# Side-chain replacements in a minibinder against a BrnT family toxin

The target is a bacterial BrnT family toxin.

Target sequence: MKLEWDAAKAALNLQKHGVAFEDATRVFLDGGRIESYDGREAYGEDRWATIGQVYTAVLYVVYTVRHEDTIRIISARRALSHEQKQYREANA

Starting binder sequence: QDHSEAEKDAFVARAREETAGIEDKLRAMLVMLRLAKELGMVPDKSSKGMREFKSLWDRVMAQ

All structures and binding outcomes described here are computational predictions, and none comes from an experiment.

## 1. Phe53 to Met

In this binder, replacing Phe53 with Met is predicted to reduce binding. Phe53, in the binder's third helix, rests against target Glu35, whereas Met makes no lasting contact with the target. A broad, rigid ring probably covers the glutamate's carbon chain more reliably than a flexible side chain can. The starting design remains the parent sequence, meaning the best design so far, from which the next mutant is made.

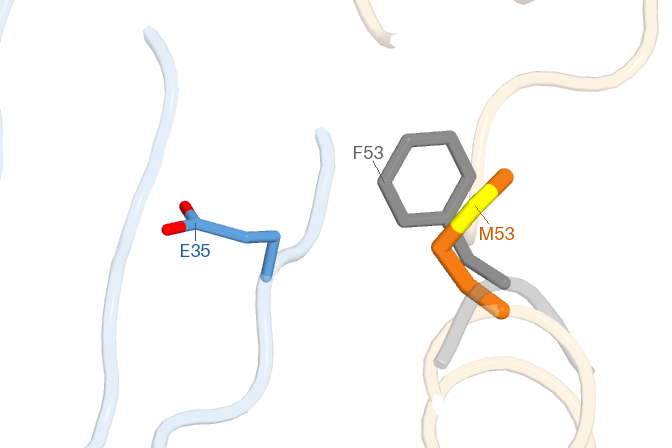
Phe53 to Met beside target Glu35, with the old side chain in gray, the new one in orange and the target's residues in blue. Here and below, any dashes link polar atoms that lie close in one sampled model; a bond that most other predictions lack is treated as absent in the text.

## 2. Ser46 to Pro

For Ser46 to Pro, the prediction is a large loss of binding. Ser46 lies in the loop before the third helix and only grazes target Gln86, yet the mutant cannot be placed reliably on the target. So slight a contact does not explain the loss. Proline restricts backbone rotation and lacks an amide hydrogen, so it may distort the loop. Ser46 stays.

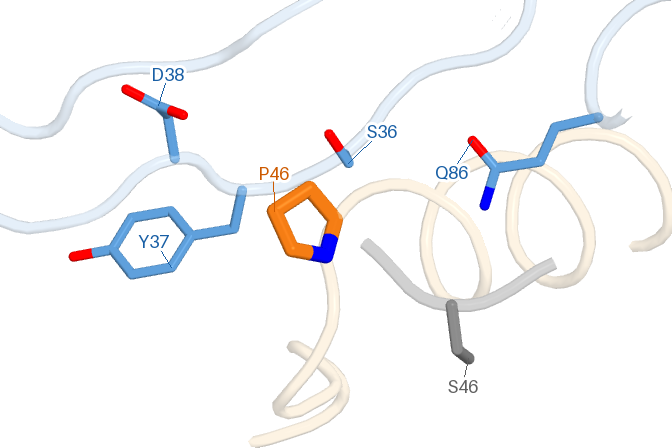
Ser46 to Pro, overlaid on the parent's pose, with target Ser36, Tyr37, Asp38 and Gln86.

## 3. Arg34 to Asn

Relative to the parent sequence, Arg34 to Asn is expected to be highly detrimental to binding. Arg34 extends from the second helix to form a salt bridge with target Glu68. With Asn, no dependable bound arrangement emerges. Asparagine is short and neutral, which suggests that the position needs arginine's reach, its charge or both. The replacement is discarded.

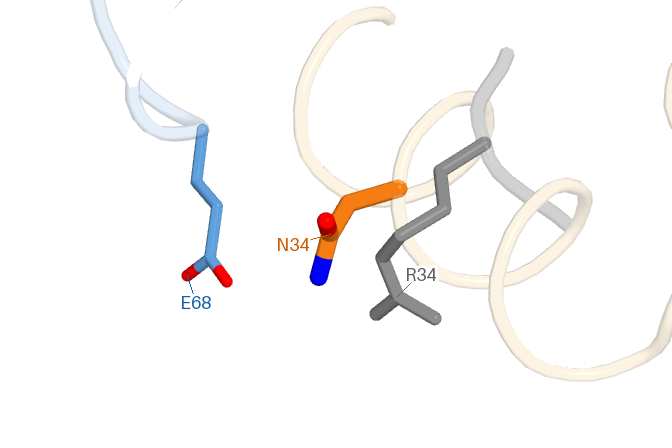
Arg34 to Asn, shown with target Glu68.

## 4. Leu33 to Glu

The modelled interaction of the Leu33 to Glu mutant loses much of the strength of the parent sequence. Leu33, in the second helix, nestles against the aromatic rings of target Trp48 and Tyr63, while the mutant's position on the target is uncertain. Burying a carboxylate against these rings would strip away its water without supplying a countercharge, a plausible cause of the loss. Leu33 is retained.

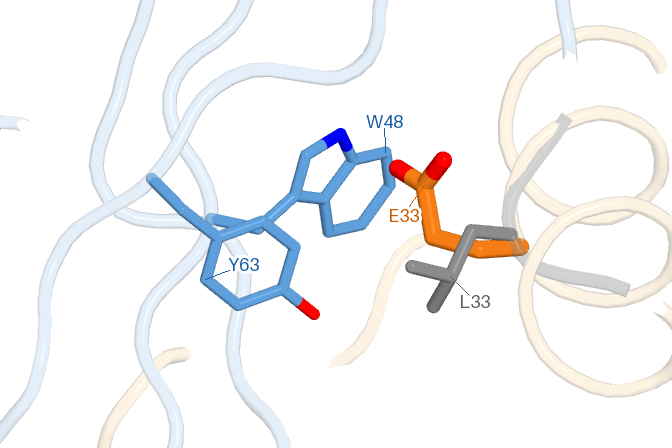
Leu33 to Glu, superimposed on the parent's pose, with target Trp48 and Tyr63.

## 5. Pro43 to Ser

The Pro43 to Ser mutant is predicted to bind far less tightly than the parent sequence. In the binder's loop, Pro43 lies against target Glu35 and Ser36 and makes a backbone-to-backbone hydrogen bond with target Tyr37, all on one strand. The mutant has no well-defined binding mode. Small, flexible serine may give up both the packing surface and the stiffness that hold the loop along this strand. Pro43 stays.

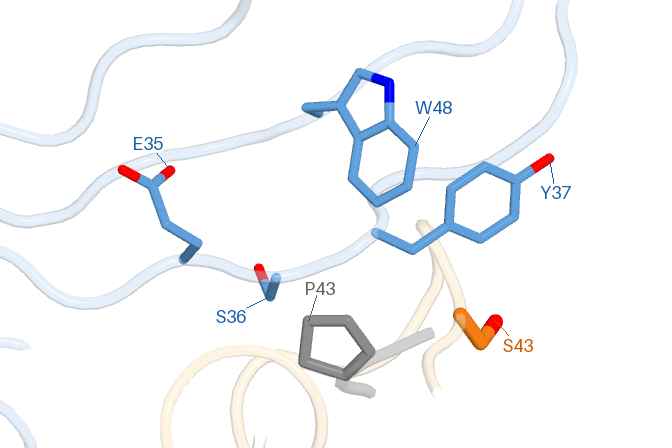
Pro43 to Ser, overlaid on the parent's pose, with target Glu35, Ser36, Tyr37 and Trp48.

## 6. Ser47 to Arg

In this binder, Ser47 to Arg lowers predicted binding. Ser47, early in the third helix, hydrogen bonds to target Gln86. Arg instead leans on target Gln86 and Glu89 and forms a salt bridge with the latter, but it also brings its positive charge close to target Lys85. Elsewhere, binder Met29 loses contact with target Glu35. The repulsion and lost contacts apparently outweigh the new salt bridge, and Ser47 is kept.

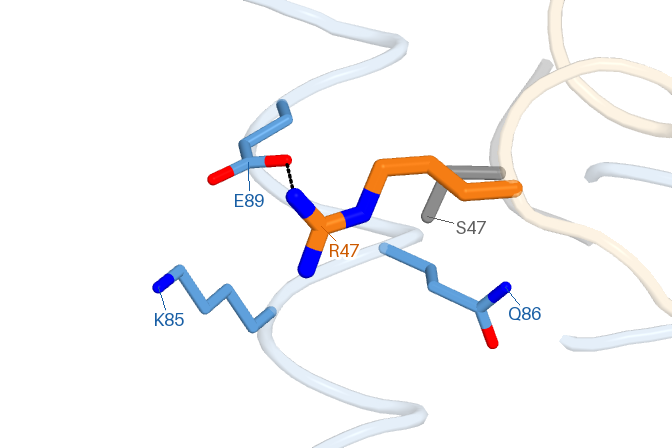
Ser47 to Arg, shown with target Lys85, Gln86 and Glu89.

## 7. Leu30 to Ile

For Leu30 to Ile, the prediction is enhanced binding. Leu30, in the second helix, touches target Met1, Val65, Asp69 and Ile71. Ile keeps the hydrophobic partners and drops Asp69, while binder Lys45 gains a hydrogen bond to target Tyr60. Isoleucine is the same size as leucine but branches nearer the backbone, a shape that may fit this nonpolar patch better. The mutant becomes the parent sequence.

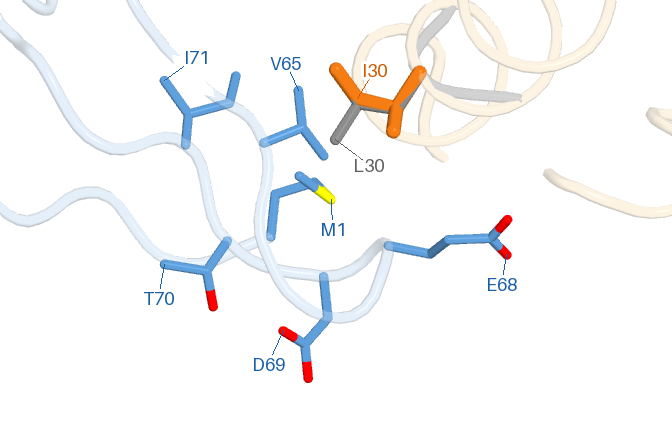
Leu30 to Ile among target Met1, Val65, Glu68, Asp69, Thr70 and Ile71.

## 8. Lys45 to His

Relative to the new parent sequence, Lys45 to His is expected to be about neutral for binding. This loop lysine lies against target Asp38, forms a salt bridge with it and hydrogen bonds to target Tyr60. His instead packs against and hydrogen bonds to target Ser36 and Asp38, and also bonds to the backbone of target Tyr37. Both residues bond to target Gln86 through their own backbone. One polar network seems to substitute for another, and Lys45 stays.

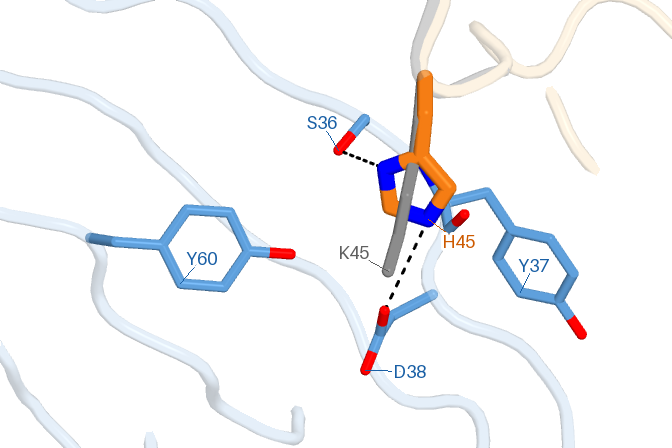
Lys45 to His, shown with target Ser36, Tyr37, Asp38 and Tyr60.

## 9. Leu33 to Glu in the Ile30 background

When Leu33 to Glu is made alongside Ile30, the computed interaction is much weaker than that of the parent sequence. Leu33 still sits against target Trp48 and Tyr63, and the Glu mutant again finds no convincing placement. The change one helical turn away evidently does not make up for a charge at this aromatic surface. The replacement is dropped.

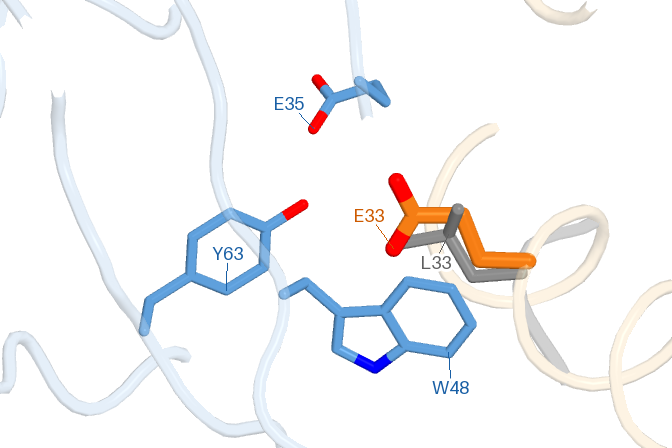
Leu33 to Glu, overlaid on the parent's pose, with target Glu35, Trp48 and Tyr63.

## 10. Met29 to Phe

The Met29 to Phe mutant is predicted to bind more tightly than the parent sequence. Both side chains reach from the second helix to target Glu35. Meanwhile, binder Lys45 loses its packing against target Asp38 and its hydrogen bond to target Tyr60, so the contacts alone do not explain the gain. The ring may offer Glu35 a broader, less mobile surface. Phe29 joins Ile30 in the parent sequence.

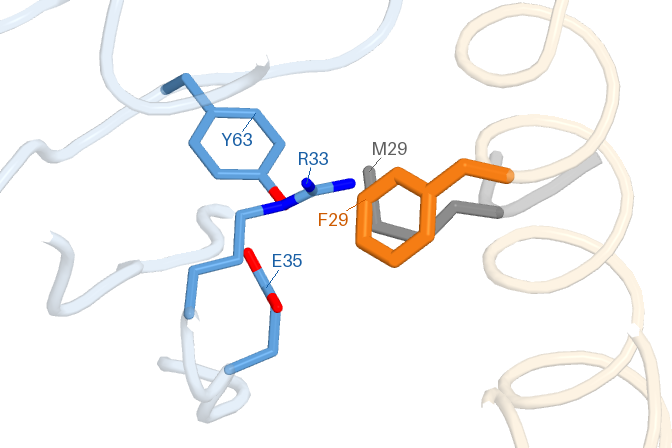
Met29 to Phe, shown with target Arg33, Glu35 and Tyr63.

## 11. Lys54 to Arg

In this binder, Lys54 to Arg leaves predicted binding essentially unaltered. Lys54, in the third helix, lies across target Gly32 and Ile34. Arg preserves this packing and adds hydrogen bonds to target Asn91 and to the backbone of target Gly32 and Ala90. Binder Lys45 also regains its bond to target Tyr60. The added bonds may merely replace ones made with water, bringing little net benefit. Lys54 is retained.

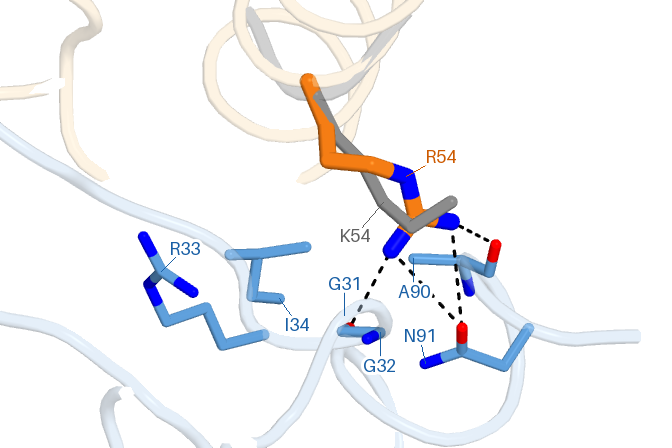
Lys54 to Arg, shown with target Gly31 through Ile34, Ala90 and Asn91.

## 12. Lys54 to Leu

For Lys54 to Leu, the prediction is sharply reduced binding. Whereas Lys contacts target Gly32 and Ile34, the Leu mutant yields no trustworthy bound structure. Since Arg is tolerated, the site appears to favor a long, positively charged side chain, although these mutants do not separate length from charge. The parent sequence is unchanged.

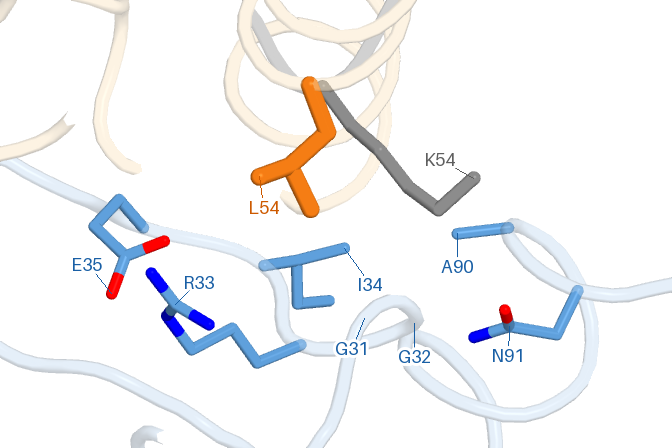
Lys54 to Leu, superimposed on the parent's pose, with target Gly31 through Glu35, Ala90 and Asn91.

## 13. Leu33 to Val

Relative to the parent sequence, Leu33 to Val is expected to be severely detrimental to binding. Leu spans target Trp48 and Tyr63, but Val reaches only Trp48, and binder Lys37 loses its own contact with that tryptophan. Read with the Glu mutants, this suggests that position 33 must be both nonpolar and long enough to meet both rings. Valine's lower helix propensity may also contribute. Leu33 stays.

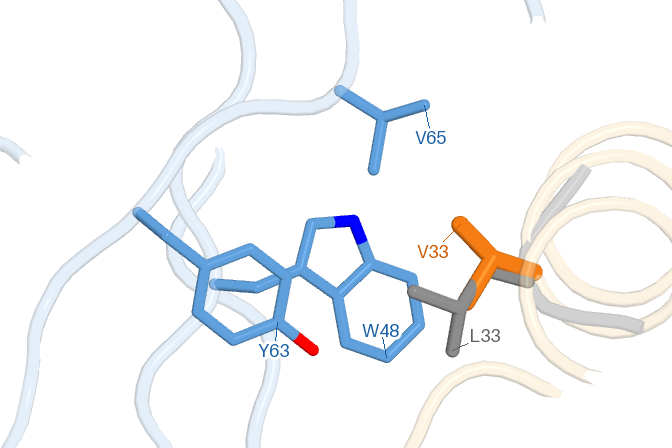
Leu33 to Val, shown with target Trp48, Tyr63 and Val65.

## 14. Phe29 to Val

The modelled interaction of the Phe29 to Val mutant loses strength against the parent sequence. Val gives up the contact with target Glu35 and only brushes target Arg33, Tyr63 and Ile71. Binder Leu26 trades target Met1 for Leu3, binder Ile30 picks up target Asp69 and Thr70, and the salt bridge from binder Arg34 to target Glu68 breaks. Valine seems too short to reach where Met and Phe do, so the helix may settle differently. Phe29 is kept.

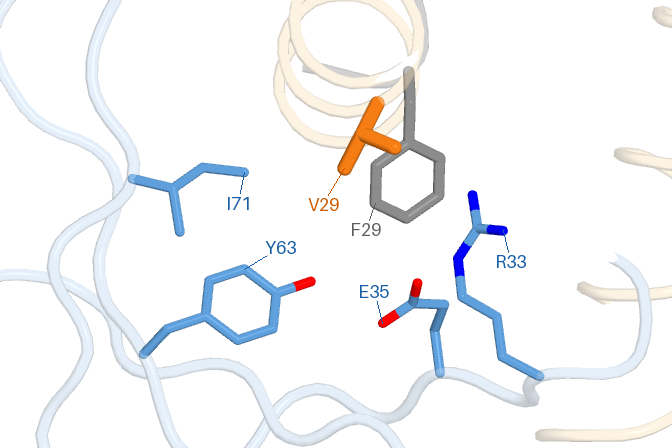
Phe29 to Val, shown with target Arg33, Glu35, Tyr63 and Ile71.

## 15. Asp24 to Asn

The Asp24 to Asn mutant is predicted to bind about as well as the parent sequence. In the loop before the second helix, either residue makes only glancing contact with target Met1. The charge at this peripheral position probably matters little, and Asp24 remains.

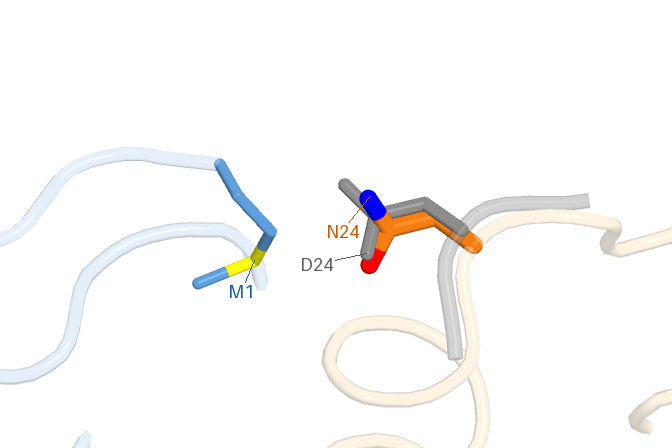
Asp24 to Asn, shown with target Met1.

## 16. Pro43 to Tyr

In this binder, Pro43 to Tyr reduces computed binding. The backbone hydrogen bond to target Tyr37 survives, but proline's packing against target Glu35, Ser36 and, in this parent, Trp48 disappears. Binder Lys45 now touches target Tyr60 and Glu83 and approaches the like charge of target Arg77. Both Ser and Tyr fall short, suggesting that proline's compact ring matters beyond the backbone bond. The replacement is not carried forward.

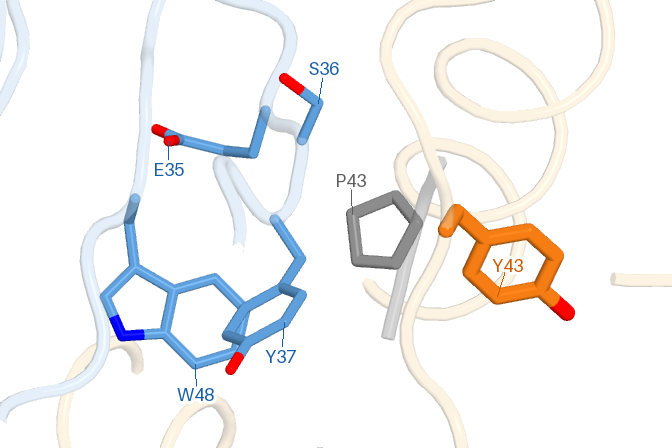
Pro43 to Tyr, shown with target Glu35, Ser36, Tyr37 and Trp48.

## The resulting design and what the target favors

The best design carries Leu30 to Ile and Met29 to Phe. Its interface is modelled with confidence, and its predicted binding is far better than that of the starting design.

Final binder sequence: QDHSEAEKDAFVARAREETAGIEDKLRAFIVMLRLAKELGMVPDKSSKGMREFKSLWDRVMAQ

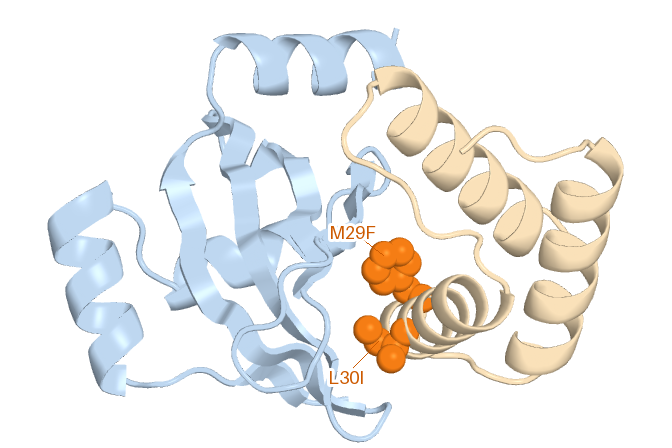
The whole final complex, with the target in pale blue, the binder in pale orange and the side chains of binder Phe29 and Ile30 as orange spheres.

The predictions favor a closely fitted nonpolar face on the binder's second helix. Leu33 spans target Trp48 and Tyr63, Ile30 meets target Met1, Val65 and Ile71, and the unvaried Leu26 extends that patch. At binder positions 29 and 53, which both contact target Glu35, Phe is preferred to Met. In the loop, Pro43 is favored for lying along the target strand.

Around this core, the predictions favor long, positive side chains at binder position 34, facing target Glu68, and position 54, over target Gly32 and Ile34, together with a small hydrogen-bonding residue at 47 for target Gln86. Binder Lys37 and Arg51 pair with target Asp46 and Glu89, respectively, and binder Met50 packs broadly, but their importance is untested. Binder position 24 tolerates Asn, 45 tolerates His and 54 tolerates Arg.

The predictions argue against placing a negative charge at binder position 33, shortening the side chain at 29 or 33, putting shorter neutral residues at 34 or 54, introducing Arg at 47, and removing proline from 43 or adding it at 46. On this surface, they reward side-chain shape more than additional polar contacts.